A two-helix minibinder against a Chloroflexota HD domain protein

A tyrosine on one of the target's helices marked the edge of this site, offering both an aromatic face and a hydroxyl. Beside it lay a largely hydrophobic helical surface, bordered by loops and acidic side chains. The target was an HD domain-containing protein from a Chloroflexota bacterium, possibly a single domain of it. All structures and binding effects here were computed, and none should be taken as an experimental finding.

Target sequence: MTVPNGEQAAEVLATIPELELIEDAELRSKVVAAWIRAWEMCGVERLDQAIKLAKPVDDPSIGVLHVRSVIRLTTEAARTLRDVYGVEINVDYVAAGAALHDVCKPVEYTAKHPGTPRGDYVHHAITGAAIALEVGLPIEIVHIVAYHSHFGDSVDRSLEGHLVHALDDLSFDAMIRKHSGLSMRQFIAAHH

Starting binder, 64 residues: MSEKEEIKEYLEKQIKLHEWLLEKLEEIEKNGDEKSKKLAKQLRKDAAEDYKIIIKLEELLDEI

Structure prediction before any mutation:
Amino acid sequence: MTVPNGEQAAEVLATIPELELIEDAELRSKVVAAWIRAWEMCGVERLDQAIKLAKPVDDPSIGVLHVRSVIRLTTEAARTLRDVYGVEINVDYVAAGAALHDVCKPVEYTAKHPGTPRGDYVHHAITGAAIALEVGLPIEIVHIVAYHSHFGDSVDRSLEGHLVHALDDLSFDAMIRKHSGLSMRQFIAAHH
Amino acid sequence: MSEKEEIKEYLEKQIKLHEWLLEKLEEIEKNGDEKSKKLAKQLRKDAAEDYKIIIKLEELLDEI
């Protein structure tokens, strides 16, 4: 594991200020290291270029806002379930998983399209999960990252994993509506 | 560097990362607590499928 550059760590925290919602400082430091590792793997000049959503929302700044939104949404939802229903849920693990759910997405996108007739692709969720494990994050967070997208619908997600998946989907729907005028269902139907 | 060379470099990074991941998940599956074993077993199965896709993509790239 490469030791994070202090300037890179500061840039990650400035780009995704919601990382401060992770209360455990050691856990937060590992999440920052995971973002730096993903940045390194992508080989991009700017951190926000390591996050990219599908057209028409392929602006890197929009991808960053999506990640920031999911962290806020999931953290508050986790706190609500814990505080109101008394559900056993690890709020920091939810926040960490949300923070990492879309790492390596631009790399997935690049590899998905070269010469493949049907869009075979490297799954960003698996790459992100591998990075999370590599930087020493608990397997529970690795699980959240691995199964946050729709291909995780076939697995028995943890409660933390389900929560991140559900609010990731909601956040993406909101963004698609804002930038395309279509619901997510309409967008998928019109663009597949 | 050409687009083909960039994609190949990326796929080679993915191969190394996936091989490492599969090895570590196997270690957790053998040595972890019961919760960790269950999570690792599930992920190792899915990571193995993703690995096959990476190998397929690299083979297709070499033919182009």

The binder's first helix ran past target Met41, Thr127, Ala130 and Leu133. Its second reached from target Ile139 past that tyrosine, Tyr147, to the loop carrying Val122 and His123. Each design was compared with the parent sequence, meaning the best one up to that point.

In silico, Gln14Leu + Leu21Asn lowered affinity sharply, and the change was dropped. Binder Gln14 had hydrogen-bonded to target Thr127, and binder Leu21 had rested on target Ala130. The variant could not be placed reliably, so its contacts were unknown. Putting a polar amide against a nonpolar patch was a plausible cost, though the two changes were not separated.

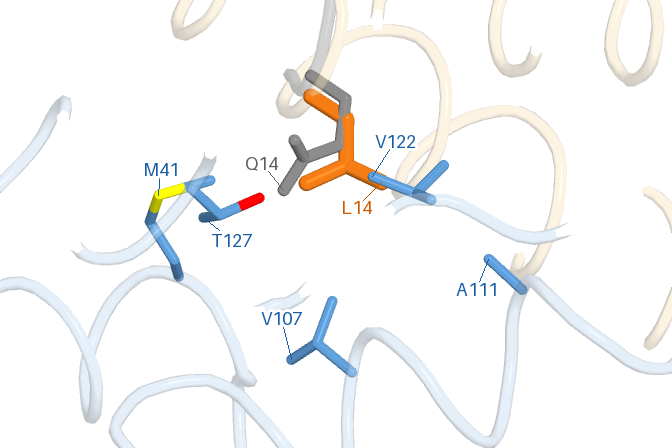
Gln14Leu, overlaid on the parent's pose near target Met41, Val122 and Thr127, with the old side chain gray, the new one orange and target residues blue. Throughout, dashed lines are the polar contacts of just the one model drawn; the text counts only contacts that most of the models share.

The Ile7Arg + Ala47Leu + Asp50Gln + Ile54Ala variant was predicted to engage the target far less strongly than the parent sequence. Binder Gln50 kept the aspartate's hydrogen bond to the target His123 backbone, and Leu47 reached target Ile126. But Ala54 only grazed target Val122, Arg7 found no lasting partner, and binder Leu17 left target Thr127 and Ala130. Lost hydrophobic contact on both helices probably outweighed the gain.

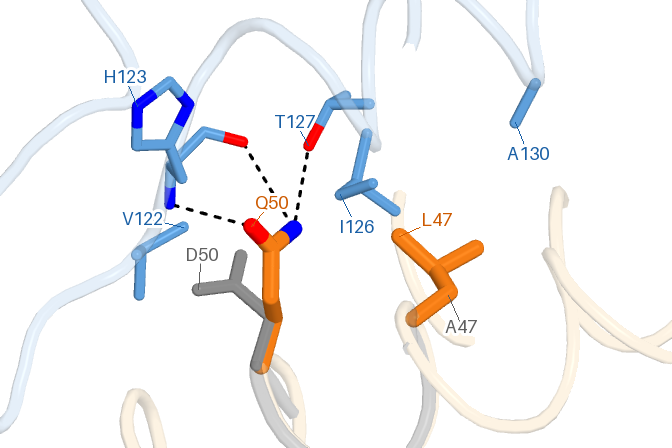
Asp50Gln and Ala47Leu near target Val122, His123 and Ile126, with the old binder overlaid on the new pose.

For His18Tyr + Gln42Glu, the predicted verdict was improved binding, and this became the parent sequence. Binder His18 had simply leaned on target Ile126. The longer tyrosine also covered target Thr127 and hydrogen-bonded to both its side chain and its backbone. Binder Glu42 kept a backbone hydrogen bond with target Tyr147 while losing contact with the ring. Tyr18 looked the likelier contributor, although it was not tested alone.

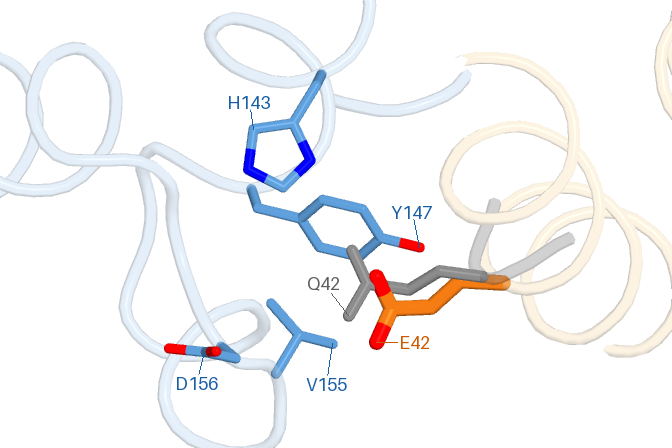
Gln42Glu beside target His143, Tyr147, Val155 and Asp156.

The Leu21Phe + Leu39Tyr variant bound more tightly than its parent in the model, and both changes were carried forward. Where binder Leu21 had met only target Ala130, phenylalanine spread across Ala129, Ala130, Leu133 and Val142. Small alanines leave room on a helix face, which the ring apparently filled. On the second helix, binder Tyr39 retained target Ile139 and His143 and added Glu140.

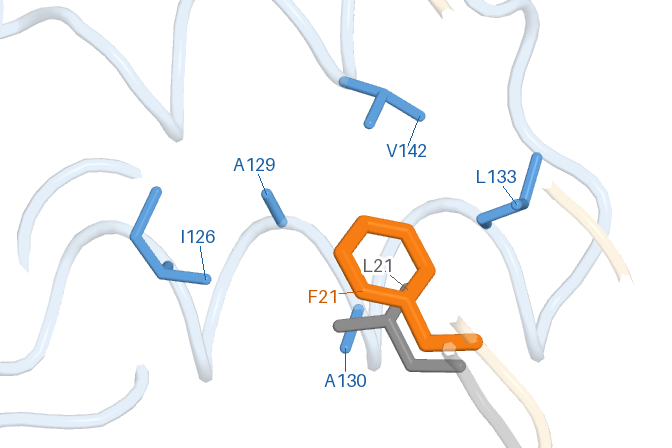
Leu21Phe among target Ala129, Ala130, Leu133 and Val142.

Given Leu11Met + Leu17Ala + Glu42Gln + Leu57His, the model expected diminished binding, so the parent stood. Binder Met11 and His57 both gained contact with target Tyr121, and Gln42 with Tyr147 and Val155. However, Ala17 was too short to replace leucine against target Met41 and Ala130, and binder Tyr18 lost its bond to the target Thr127 backbone. New contacts around the rim seemed poor compensation for a loosened first helix.

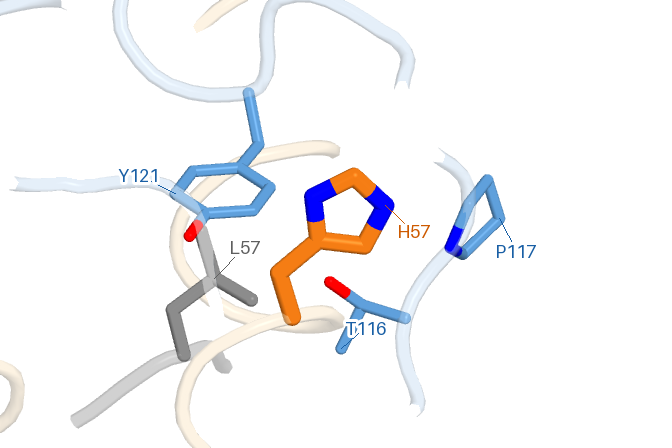
Leu57His beside target Thr116, Pro117 and Tyr121.

In silico, Lys13Ala + Asp46Leu reduced affinity and was set aside. Binder Lys13 had lain against target Met41 and bonded to the Glu40 backbone, whereas alanine did neither. Binder Leu46 reached target Ile126, Ala146 and Phe151, but replaced the aspartate's side-chain hydrogen bond to Tyr147 with a backbone one. The pose shifted, and binder Tyr10 and Leu17 came off target Met41. A richer local contact may thus have displaced the rest of the binder.

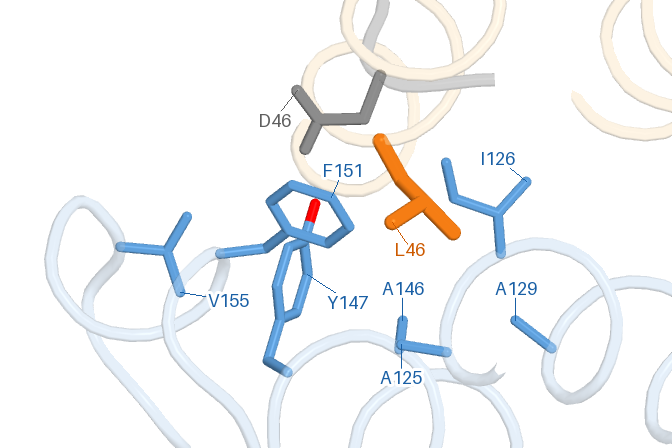
Asp46Leu among target Ile126, Ala146, Tyr147 and Phe151.

The Gln14Glu + Trp20Ala + Lys35Gln + Leu57Asn variant was modelled as engaging the target more strongly, and it became the parent sequence. Locally, the changes mostly removed interactions. Binder position 14 lost its hydrogen bond to target Thr127, position 20 its contact with Leu133 and Glu134, and position 35 its salt bridge to Glu140, while Asn57 merely brushed Asp120. Elsewhere, binder Leu17 gained target Glu134, Leu25 gained Leu133, and Lys56 paired with Asp120. Removing the tryptophan may have let the helix settle, but the contacts explained the gain only in part.

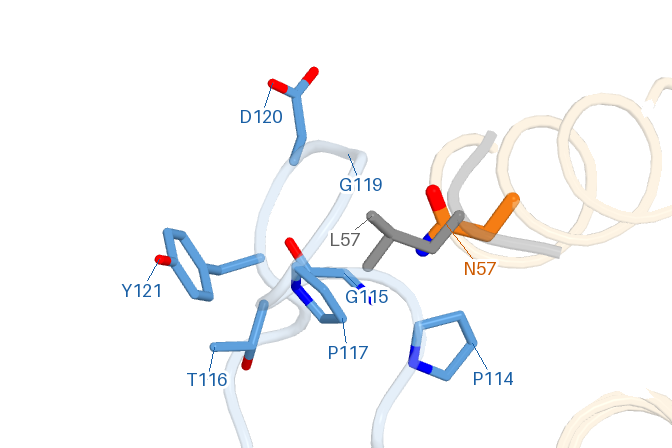
Leu57Asn beside the target loop containing Pro117, Asp120 and Tyr121.

For Phe21His + Tyr39Pro + Leu43Lys + Asp50Tyr, the computed verdict was much worse binding, and the parent was retained. No dependable pose emerged. The original binder residues had covered the target's Ala130 patch, Ile139, Tyr147 and the His123 backbone, respectively. Polar groups on hydrophobic surfaces, a proline within a helix and a bulky ring in place of aspartate could each have done harm.

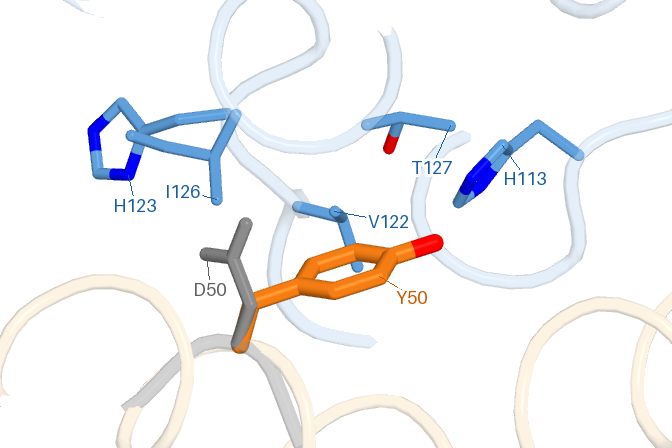
Asp50Tyr, overlaid on the parent's pose near target Val122, His123 and Ile126.

The Lys13Glu + Glu42Arg variant was predicted to bind about as tightly as the parent and was not adopted. Binder Glu13 traded contact with target Met41 for a salt bridge to Arg37. Binder Arg42 lost the backbone bond with target Tyr147 but hydrogen-bonded to Ser154 and touched Val155. Both charge reversals found new partners, suggesting adaptable edge positions, although opposing effects could have cancelled.

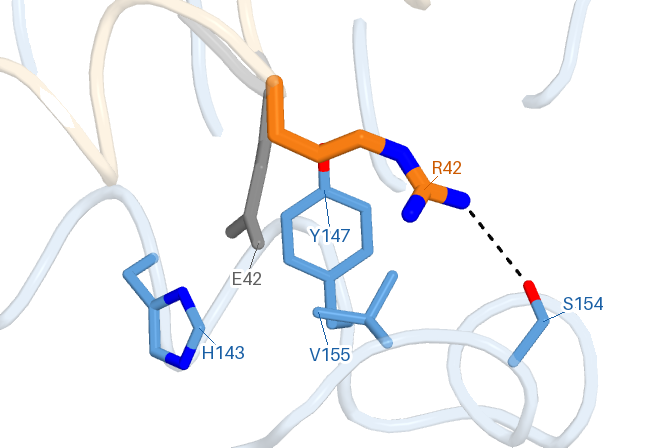
Glu42Arg near target Tyr147, Ser154 and Val155.

Given Lys13Asn + Glu49Lys, the model expected essentially unaltered binding, and the parent stayed. Binder Asn13 remained against target Met41 and added a hydrogen bond to Arg37, while position 49 had no lasting contact with either charge. An exposed hydrogen bond competes with water, which may be why this one brought no evident benefit.

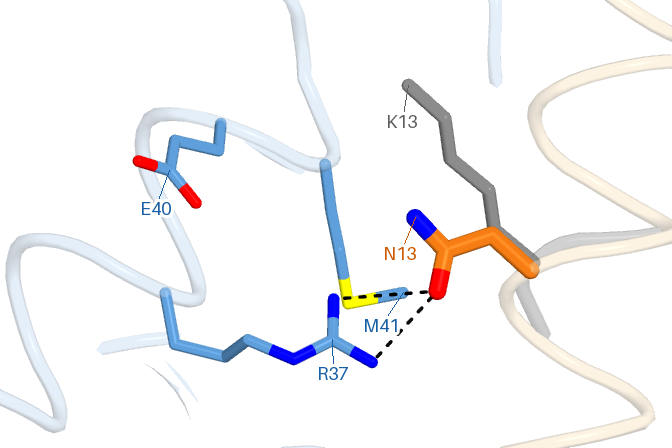
Lys13Asn beside target Arg37, Glu40 and Met41.

In silico, Leu11Met + Leu17Phe weakened affinity and was discarded. Binder Phe17 met the same target residues as leucine, namely Met41, Ala130, Ile131 and Glu134, and Met11 only skimmed Pro114. Meanwhile, binder Tyr10 lost target Val107, Lys13 lost Met41, and Tyr18 lost its bond to the Thr127 backbone. Leucine may have been the right size at 17, but both the smaller and the larger replacement had come with Leu11Met, leaving the cause open.

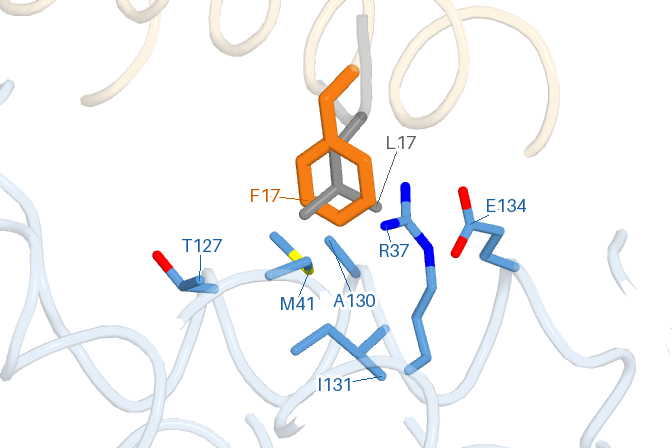
Leu17Phe among target Met41, Ala130, Ile131 and Glu134.

The Glu3Gln + Ile64Gln variant engaged the target about as strongly as the parent in the prediction and was not kept. These positions lay at the two ends of the binder, and neither held a persistent contact before or after, consistent with the lack of effect.

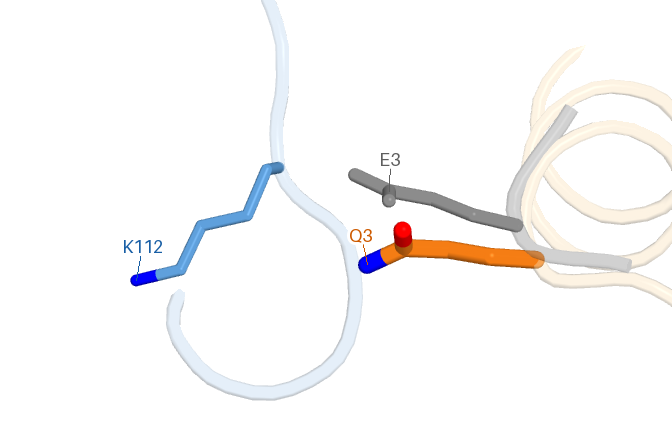
Glu3Gln near target Lys112.

For Lys13Tyr + Asn57Ser, the predicted verdict was steady binding, leaving the parent in place. Binder Tyr13 gave up target Met41, Ser57 came to rest against target His113, and the salt bridge between binder Lys56 and target Asp120 disappeared. Neither lost interaction therefore appeared essential.

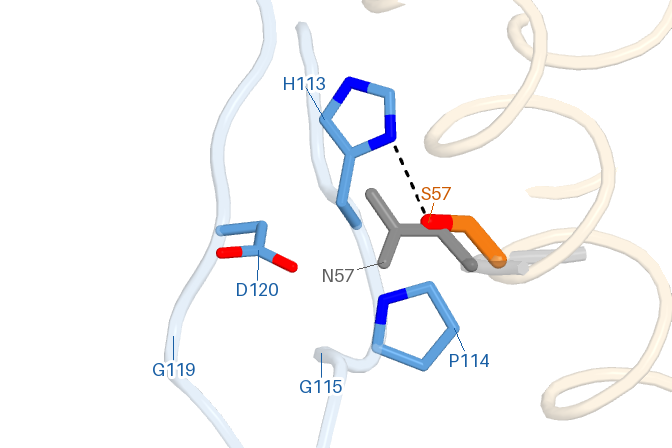
Asn57Ser near target His113, Pro114 and Asp120.

The Glu14Tyr + Leu43Phe + Asp46Val + Ile54Arg variant bound far less tightly in the model and was rejected. Binder Tyr14 gained firmer contact around target Met41, Arg54 bonded to Thr127, and Phe43 extended to Val142, His143 and Ala146. Yet Val46 could not hydrogen-bond to target Tyr147, binder Glu42 lost its backbone bond there too, and binder Phe21 left target Val142. The larger ring at 43 may have crowded Phe21 while the polar attachment to Tyr147 came undone.

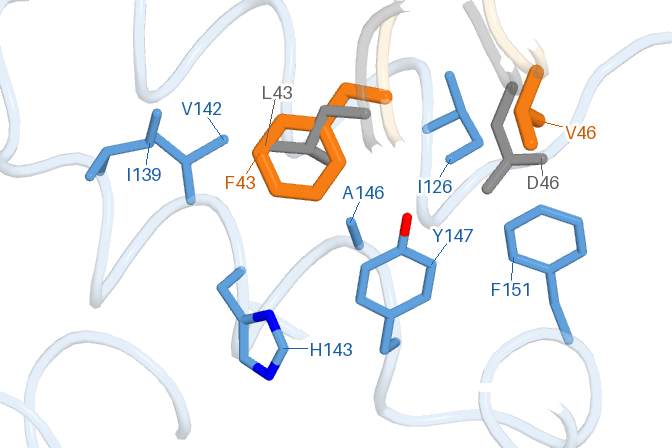
Leu43Phe and Asp46Val near target Ile139, Val142, Tyr147 and Phe151.

Given Glu3Gln + Glu14Lys + Tyr39Asp + Ala40Leu, the model expected greatly diminished binding, and the parent stood. Binder Asp39 made a backbone hydrogen bond with target His143, but gave up the ring's contacts and put a negative charge near target Glu140, a likely source of repulsion. Binder Leu40 moved onto target Ile139 and Lys14 onto Thr127, with Gln3 just reaching Ala111. Binder Phe21, Leu25 and Ile28 all lost hydrophobic contacts.

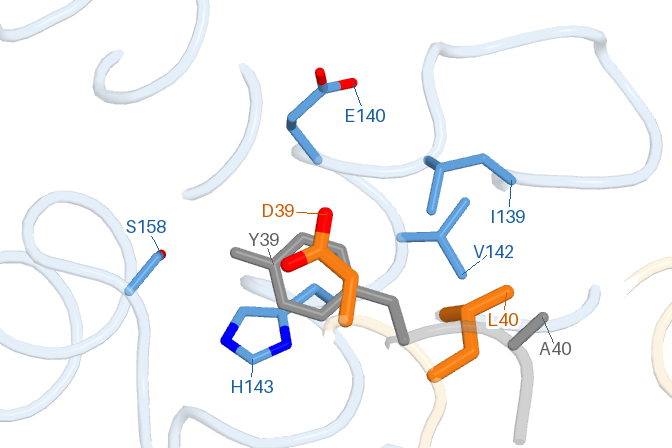
Tyr39Asp and Ala40Leu beside target Ile139, Glu140 and His143.

In silico, Leu11Ile + Leu25Val + Ile28Leu + Leu43Lys cut affinity severely and was dropped. The complex was too uncertain to interpret. In the parent, binder Leu25, Ile28 and Leu43 had together covered target Leu133, Ile139 and Tyr147, while Leu11 had no lasting contact. Burying a lysine seemed the likeliest problem, since it was the only new charge and also appeared in an earlier design that could not be placed.

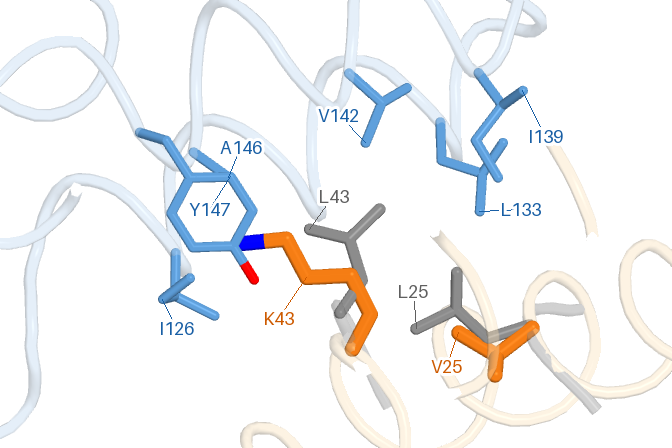
Leu43Lys and Leu25Val, overlaid on the parent's pose near target Leu133, Ile139 and Tyr147.

The Glu3Asp + Ala40Leu variant was predicted to engage the target less strongly and was not retained. Binder position 3 remained out of contact. Leu40 pressed against target Ile139, which alanine had only grazed, but binder Ile28 and Leu43 both lost that residue. The added bulk apparently displaced existing contacts, as it may have done in the earlier design carrying Leu40.

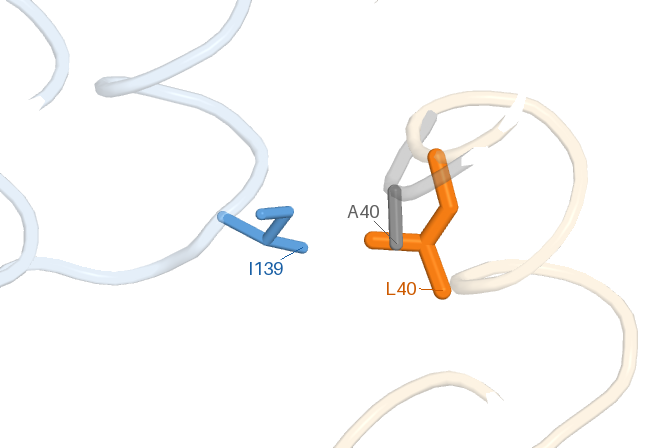
Ala40Leu beside target Ile139.

The best design overall was thus Gln14Glu + His18Tyr + Trp20Ala + Leu21Phe + Lys35Gln + Leu39Tyr + Gln42Glu + Leu57Asn. It was predicted to bind far better than the start, with a confidently modelled interface.

Final binder: MSEKEEIKEYLEKEIKLYEAFLEKLEEIEKNGDEQSKKYAKELRKDAAEDYKIIIKNEELLDEI

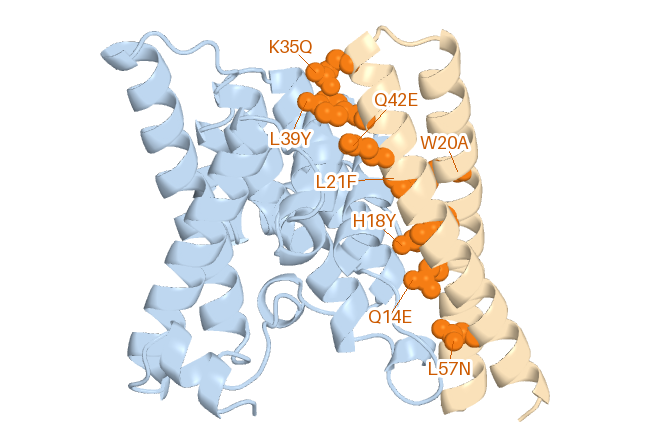
The final complex, with the target pale blue, the binder pale orange and side chains differing from the start as orange spheres.

The predictions favored a continuous hydrophobic contact, secured by well-placed hydrogen bonds. On the binder's first helix, that meant Tyr10 and Leu17 around target Met41, Tyr18 bonded to Thr127, Phe21 over Ala129 and Ala130, and Leu25 and Ile28 against Leu133. On the second, it meant Tyr39 and Leu43 around target Ile139, Asp46 bonded to Tyr147, Asp50 to the His123 backbone, and Ile53 and Ile54 against Val122. Binder positions 3, 13, 42, 49, 57 and 64 appeared tolerant, and position 20 needed no large side chain.

The predictions disfavored designs with polar residues at binder position 21, lysine at 43, an acid at 39 near target Glu140, nonpolar replacements for Asp46 or extra bulk at 40. Because changes always came in groups, these assignments remained inferences. The recurring lesson was that a new contact seldom helped predicted binding when it pulled neighbouring side chains off the target's hydrophobic surface.